# Changing a nanobody one residue at a time against a molybdopterin converting factor subunit

The target was the molybdopterin converting factor small subunit from Marinicella.

Target sequence: MKITIEFYGKLKAEFSEHPIEWQSDAVTVNDIYHQLCKQHQKQPNTQVIKPIINDSFCDWQQVVNDGDVIGFFPPASGG

Starting nanobody, numbered sequentially along the chain: QVQLQESGGGLVQAGGSLRLSCAASGSISGIDALGWYRQAPGKQRELVAVIFGGATEYADSVKGRFTISRDNAKNTVYLQMDSLRPEDTAVYYCNAQDISRGGENYWGQGTQVTVSS

The two are predicted to dock like this:
């Protein structure tokens, strides 16, 4: 399946400033996030990052379909 | 620059209600995320509620009790807090971000909410 990935706020500098086209056979938003963390050599942080699917906040077990847009809302770290 | 002014905090009995308001002024046209965060003594600041675009999200500990809303005409965001508990005691901060562009992160001065049993 093919999806679009958007990182918001400070996550842009850690991952990508621009939307990513991502091809994967992953099932959930959690699986997608872990794939992206592995590619960018980042530790997952699901406890403070909030996932978004198609402009709605979702849980990490949300099922992903072809053409979905997945976003990641940053933690509220100081400054 | 964006300025944020909170109001509505105070002392309330457990089970009671408060409504926090946050008026935004200045260069607000690029702001696309508005929210409330809180910090209790000895704890890290945590998300309470956020509006991003048309979507809202809440901390699990406040779901069903707190409601975030905004009035775009007044550039004001609200937090209606019902069924308050002593563990809700914290300084509540209004937050504004240009989150789609990775822009600046603006905070209010905070308003104290104290919930007594």
């Amino acid at each position: 399946m093919k999806i679009t990935i958007e990182f918001y706020g400070k996550l842009k500098a850690e991952f990508s400033e621009h939307p990513i086209e991502w091809q994967s056979d992953a099932v959930t938003v959690n699986d997608i996030y872990h794939q992206l963390c592995k590619q960018h050599q980042k530790q997952p942080n699901t406890q403070v990052i909030k996932p978004i699917i198609n402009d709605s906040f979702c849980d990490w077990q949300q099922v992903v379909n072809d053409g979905d847009v997945i976003g990641f809302f940053p933690p509220a770290s100081g400054g | 620059q964006v300025q944020l002014q909170e109001s509505g905090g105070g002392l309330v009995q457990a089970g009671g209600s408060l409504r926090l308001s946050c008026a935004a002024s200045g260069s607000i046209s690029g702001i696309d995320a508005l929210g409330w965060y809180r910090q209790a003594p000895g704890k890290q600041r945590e998300l309470v509620a956020v509006i991003f675009g048309g979507a809202t999200e809440y901390a699990d500990s406040v779901k069903g009790r707190f409601t975030i809303s905004r009035d775009n005409a007044k550039n004001t965001v609200y937090l209606q807090m019902d069924s308050l508990r002593p563990e809700d005691t914290a300084v509540y901060y209004c937050n504004a971000q240009d989150i789609s562009r990775g822009g600046e992160n603006y905070w209010g001065q905070g308003t104290q909410v104290t919930v007594s049993s």

Every structure and binding outcome here is a prediction from a modeled interface, not a measurement.

## Round 1: Asn105 to Asp

Asn105, in the binder's CDR3, had no stable contact with the target. Predicted affinity rose with Asp, and the change was kept. Asp105 lay against target Ser77 and hydrogen-bonded to its side chain and backbone, while binder Trp107 also gained a hydrogen bond to that serine. These bonds may have helped, though that would not make them indispensable.

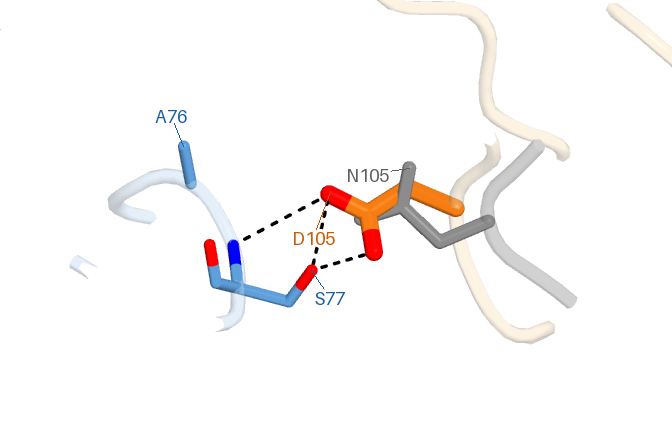
Asn105 to Asp near target Ala76 and Ser77, with the old side chain gray, the new one orange and target residues blue. Here and below, any dashes link polar atoms that lie close in one sampled model; a bond that most other predictions lack is treated as absent in the text.

## Round 2: Ile99 to Leu

The binder's CDR3 residue Ile99 touched target Tyr8, Gly9, Phe73 and Pro74, and shared a backbone hydrogen bond with Gly9. Leu was favored by the calculation and carried forward. The contacts were unchanged, so they do not explain the gain. Leucine branches farther from the backbone and may have fitted this nonpolar patch more comfortably.

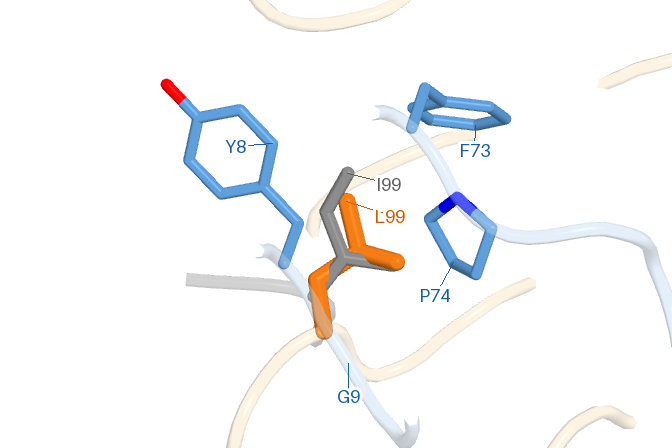
Ile99 to Leu with target Tyr8, Gly9, Phe73 and Pro74.

## Round 3: Ala33 to Phe

Ala33, in the binder's CDR1, rested on target Phe73. With Phe here, predicted affinity fell sharply, and no reliable bound arrangement emerged. A ring probably could not fit where a methyl group already reached the target.

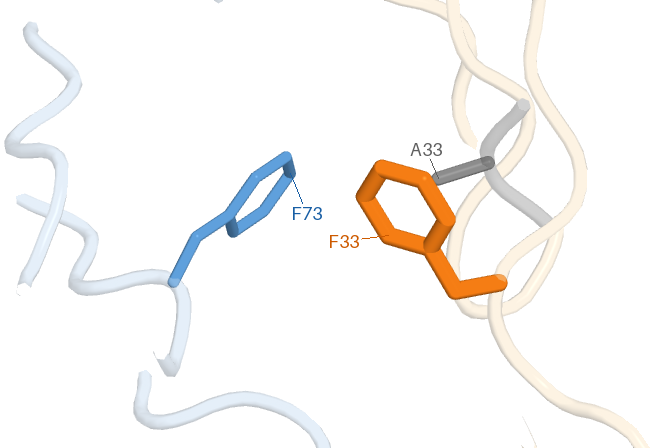
Ala33 to Phe beside target Phe73.

## Round 4: Phe52 to Tyr

The binder's CDR2 residue Phe52 nestled among target Tyr8, Ile52, Phe57 and Phe73. Tyr scored below the best design so far. It kept all four partners, but binder Leu99 lost touch with target Gly9. The added hydroxyl may have been poorly accommodated in these hydrophobic surroundings.

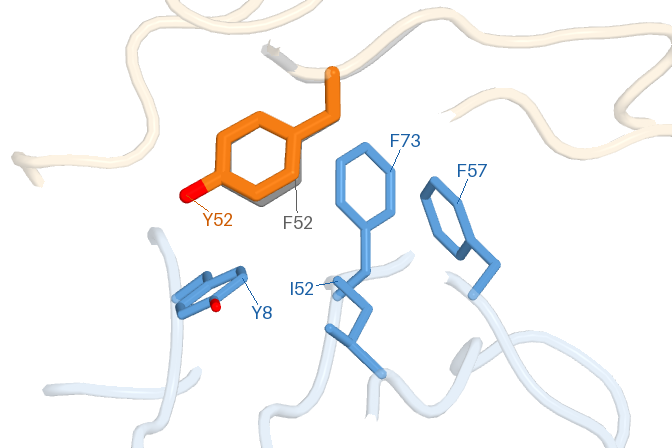
Phe52 to Tyr among target Tyr8, Ile52, Phe57 and Phe73.

## Round 5: Thr56 to Gly

Thr56, in the binder's CDR2, only grazed target Phe57. Gly was strongly disfavored by the calculation. It made no lasting contact, and the neighboring binder Ala55 also came away from Phe57. Glycine's flexibility may have loosened a loop that threonine helped to shape.

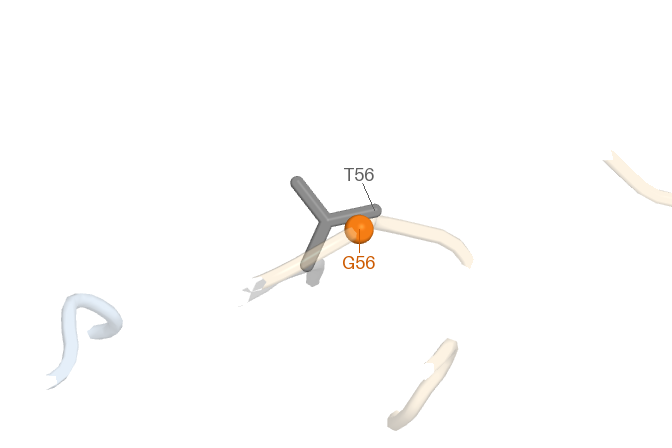
Thr56 to Gly, with the old binder superimposed on the new pose and no target residue near enough to draw.

## Round 6: Phe52 to Trp

Binder Phe52 still bridged target Tyr8, Ile52, Phe57 and Phe73. Predicted affinity decreased with Trp. The larger ring held on to Tyr8 and Ile52 but lost both phenylalanines, suggesting that it could not settle into the same space.

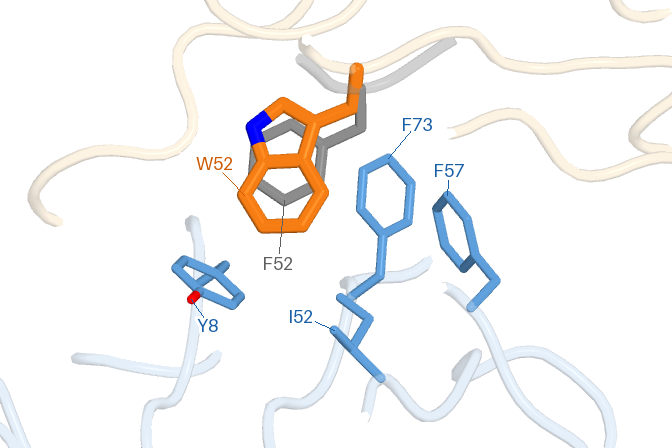
Phe52 to Trp with target Tyr8, Ile52, Phe57 and Phe73.

## Round 7: Phe52 to Ile

This change replaced the binder ring that touched those four target residues with a branched aliphatic group. It scored below the best design so far. The isoleucine reached only target Phe57 and Phe73. Binder Leu99 lost its packing against target Gly9 and Pro74, and Asp105 lost its bond to the Ser77 backbone.

New contacts from binder Tyr37, Leu47 and Gln97 to target Pro74 through Ala76 did not compensate. Isoleucine was probably too small to span the patch.

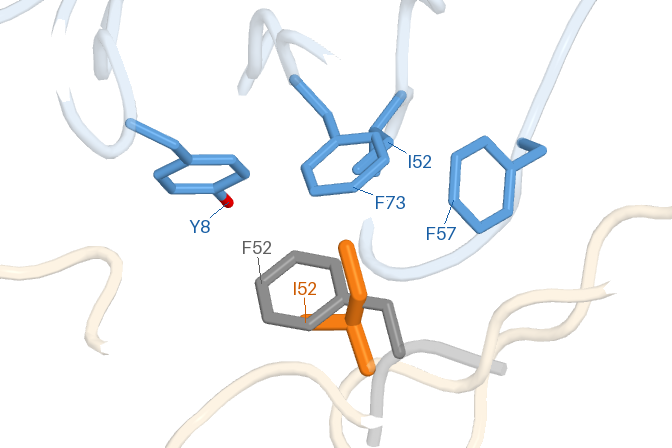
Phe52 to Ile with target Tyr8, Ile52, Phe57 and Phe73.

## Round 8: Val50 to Met

Val50, in the binder's CDR2, sat against target Phe57 and Phe73. The calculation disfavored Met. It kept both partners and added target Lys50, so lost contacts were not the explanation. A long, flexible side chain may cost more to hold in place than compact valine.

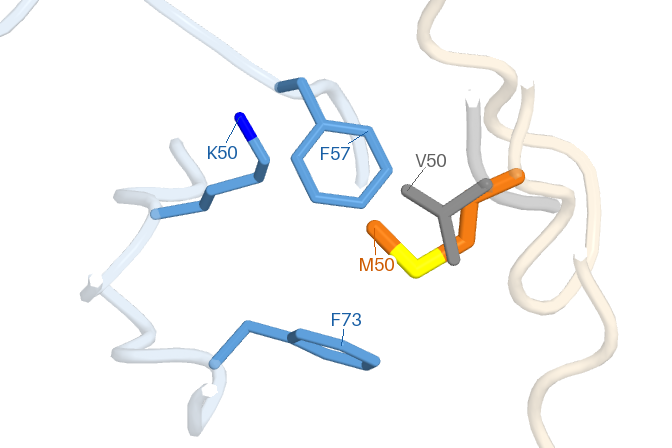
Val50 to Met near target Lys50, Phe57 and Phe73.

## Round 9: Asp105 to Gly

Binder Asp105 now touched target Ala76 and Ser77, with its hydrogen bonds to the serine intact. Predicted affinity stayed about the same with Gly, so Asp was retained. Gly105 had no persistent contact, but binder Tyr37 gained a hydrogen bond to the target's Ala76 backbone, Leu47 met Pro75, and Gln97 met Ala76. These gains may have offset the lost bonds.

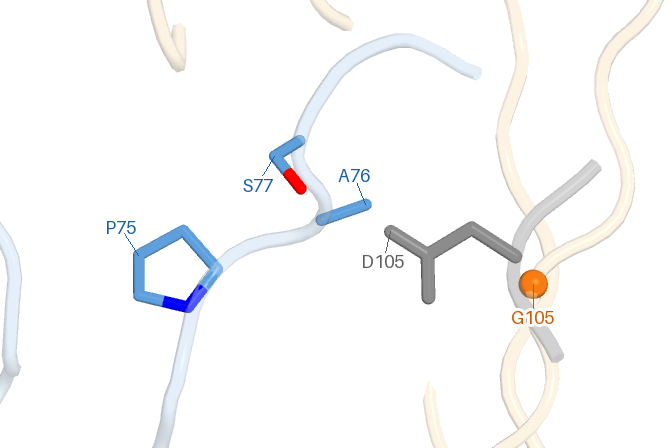
Asp105 to Gly near target Pro75, Ala76 and Ser77.

## Round 10: Thr56 to Val

Binder Thr56 made only glancing contact with target Phe57. Val scored level with the best design so far and was not adopted. It brushed Phe57 just as lightly. Both residues branch at the beta carbon, so their shared shape seemed to matter more than threonine's hydroxyl.

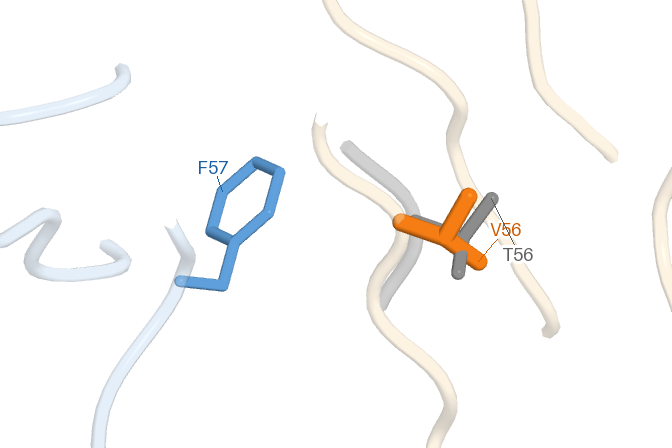
Thr56 to Val beside target Phe57.

## Round 11: Leu99 to Tyr

Binder Leu99 lay against target Tyr8, Gly9, Phe73 and Pro74, with the backbone hydrogen bond to Gly9. Predicted affinity fell steeply with Tyr, and the model could not place the binder with confidence. The site had accepted two aliphatic isomers but was probably too tight for a long, rigid ring.

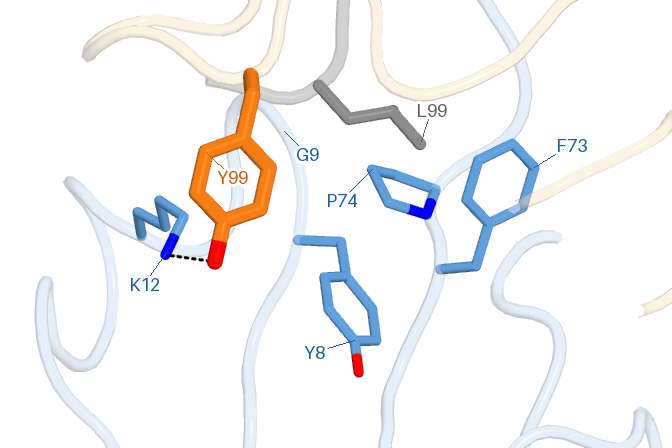
Leu99 to Tyr with target Tyr8, Gly9, Lys12, Phe73 and Pro74.

## Round 12: Thr56 to Trp

Binder Thr56 sat at the fringe of target Phe57. Trp was disfavored by the calculation. Despite its size, it still only skimmed Phe57. It bought no extra packing and lacked the beta branch that may have steadied the loop.

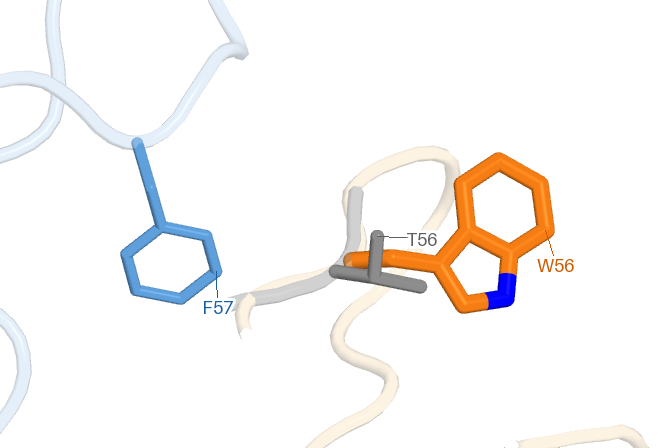
Thr56 to Trp beside target Phe57.

## Round 13: Asn95 to Tyr

Asn95, at the base of the binder's CDR3, lightly touched target Ala76. Tyr scored far below the best design so far. It made fuller contact with Ala76, so the contacts alone do not account for the loss. Its bulk may have crowded the place where the target's C-terminal tail rested.

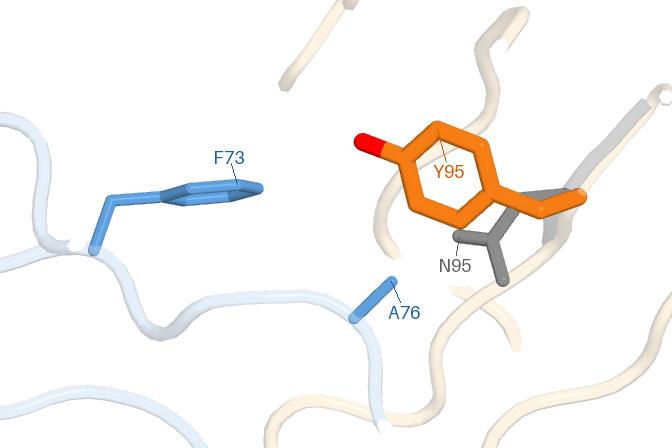
Asn95 to Tyr near target Phe73 and Ala76.

## Round 14: Leu99 to Pro

Binder Leu99 combined packing against target Tyr8, Gly9, Phe73 and Pro74 with a main-chain hydrogen bond to Gly9. Pro brought a large decrease in predicted affinity and left no dependable model of the complex. Proline lacks a backbone NH and restricts loop geometry, either of which could have disrupted the pairing with Gly9.

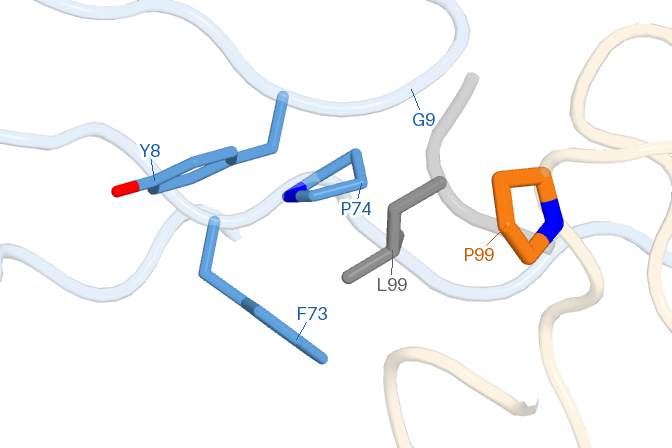
Leu99 to Pro, superimposed on the earlier design's pose, with target Tyr8, Gly9, Phe73 and Pro74.

## Round 15: Asp105 to Arg

Binder Asp105 touched target Ala76 and hydrogen-bonded to Ser77. The calculation strongly disfavored Arg, and the binding pose became uncertain. The long side chain may have obstructed the target's tail, and its positive charge may have been unwelcome near target Lys10.

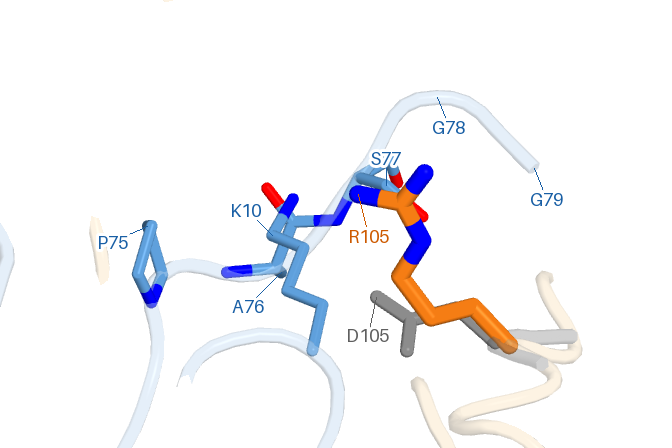
Asp105 to Arg, superimposed on the earlier design's pose, with target Lys10 and Pro75 through Gly79.

## Round 16: Asp105 to Ala

This change removed the binder carboxylate that lay by target Ala76 and bonded to Ser77. Predicted affinity increased, and Ala was carried forward. Ala105 only brushed target Ala76. However, binder Tyr37 gained a hydrogen bond to the Ala76 backbone, and Gln97 gained one to the Pro74 backbone along with packing against Ala76.

A small side chain plausibly let the tail settle against these other residues. Glycine offered similar room, but its flexibility may have cancelled the benefit.

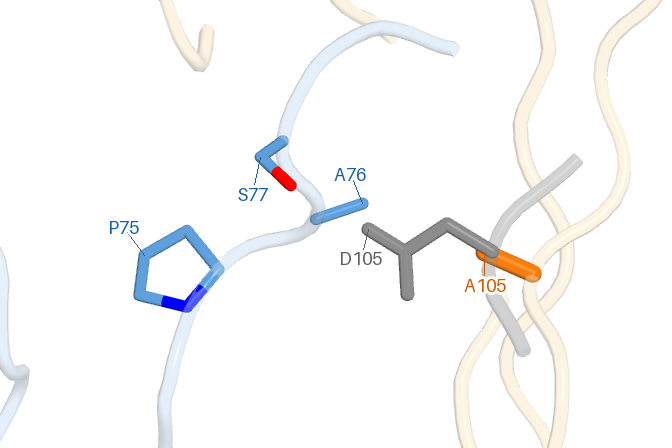
Asp105 to Ala near target Pro75, Ala76 and Ser77.

## Round 17: Gln97 to Trp

The binder's CDR3 residue Gln97 now hydrogen-bonded to the backbone of target Pro74 and lay against Ala76. Trp scored far below the best design so far, with no trustworthy pose to inspect. It probably gave up the amide's hydrogen bond while forcing bulk into a confined space.

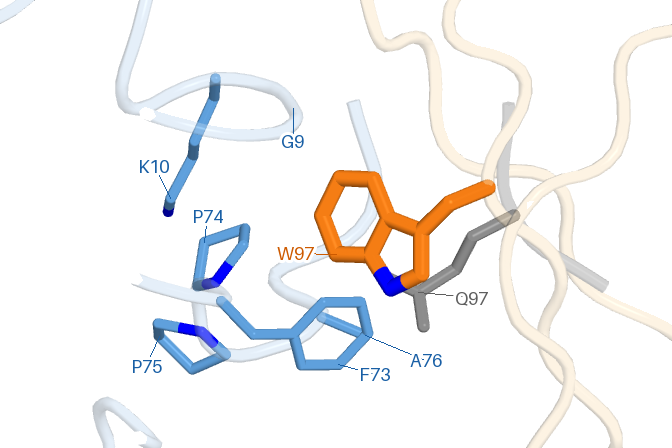
Gln97 to Trp with target Gly9, Lys10 and Phe73 through Ala76.

## The resulting design

The best design overall came from round 16 and differed from the start by Ile99 to Leu and Asn105 to Ala. Its predicted affinity was far higher than the starting nanobody's, although confidence in the modeled interface was only moderate.

Final sequence: QVQLQESGGGLVQAGGSLRLSCAASGSISGIDALGWYRQAPGKQRELVAVIFGGATEYADSVKGRFTISRDNAKNTVYLQMDSLRPEDTAVYYCNAQDLSRGGEAYWGQGTQVTVSS

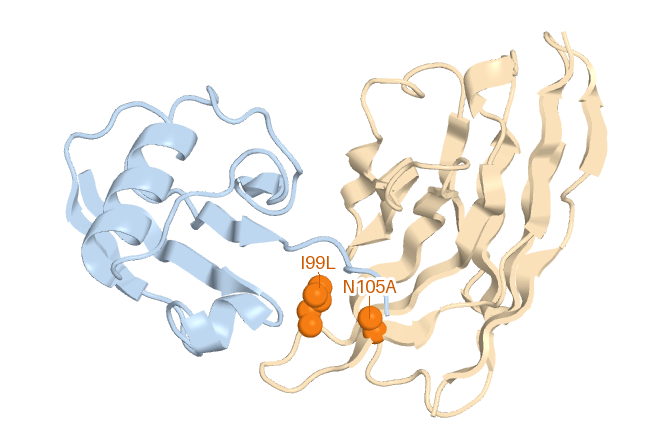
The final complex, with the target pale blue, the binder pale orange and the side chains that differ from the start as orange spheres.

## What this target wants from a binder

The predictions favored closely fitted nonpolar side chains over the target's Tyr8, Ile52, Phe57 and Phe73. On the binder, that meant small Ala33, compact Val50, the plain ring of Phe52, and Leu99 with its backbone bond to target Gly9. Binder Ala55 and Glu57 also lay against target Phe57, and Arg101 touched target Lys12 and formed a salt bridge with Glu17, but these positions were never varied.

Along the target's tail, the predictions favored open space and hydrogen bonds to the backbone. Binder Tyr37 and Gln97 supplied the bonds, Leu47 and Trp107 added packing, and position 105 did best with small, neutral Ala. At binder position 56, a beta-branched Thr or Val was preferred despite minimal contact.

The calculation disfavored large aromatics at binder positions 33, 56, 95, 97 and 99, as well as Met at 50, Gly at 56, Pro at 99, Arg at 105 and every replacement tried for Phe52. No change that enlarged a side chain raised predicted affinity, even when it added contact.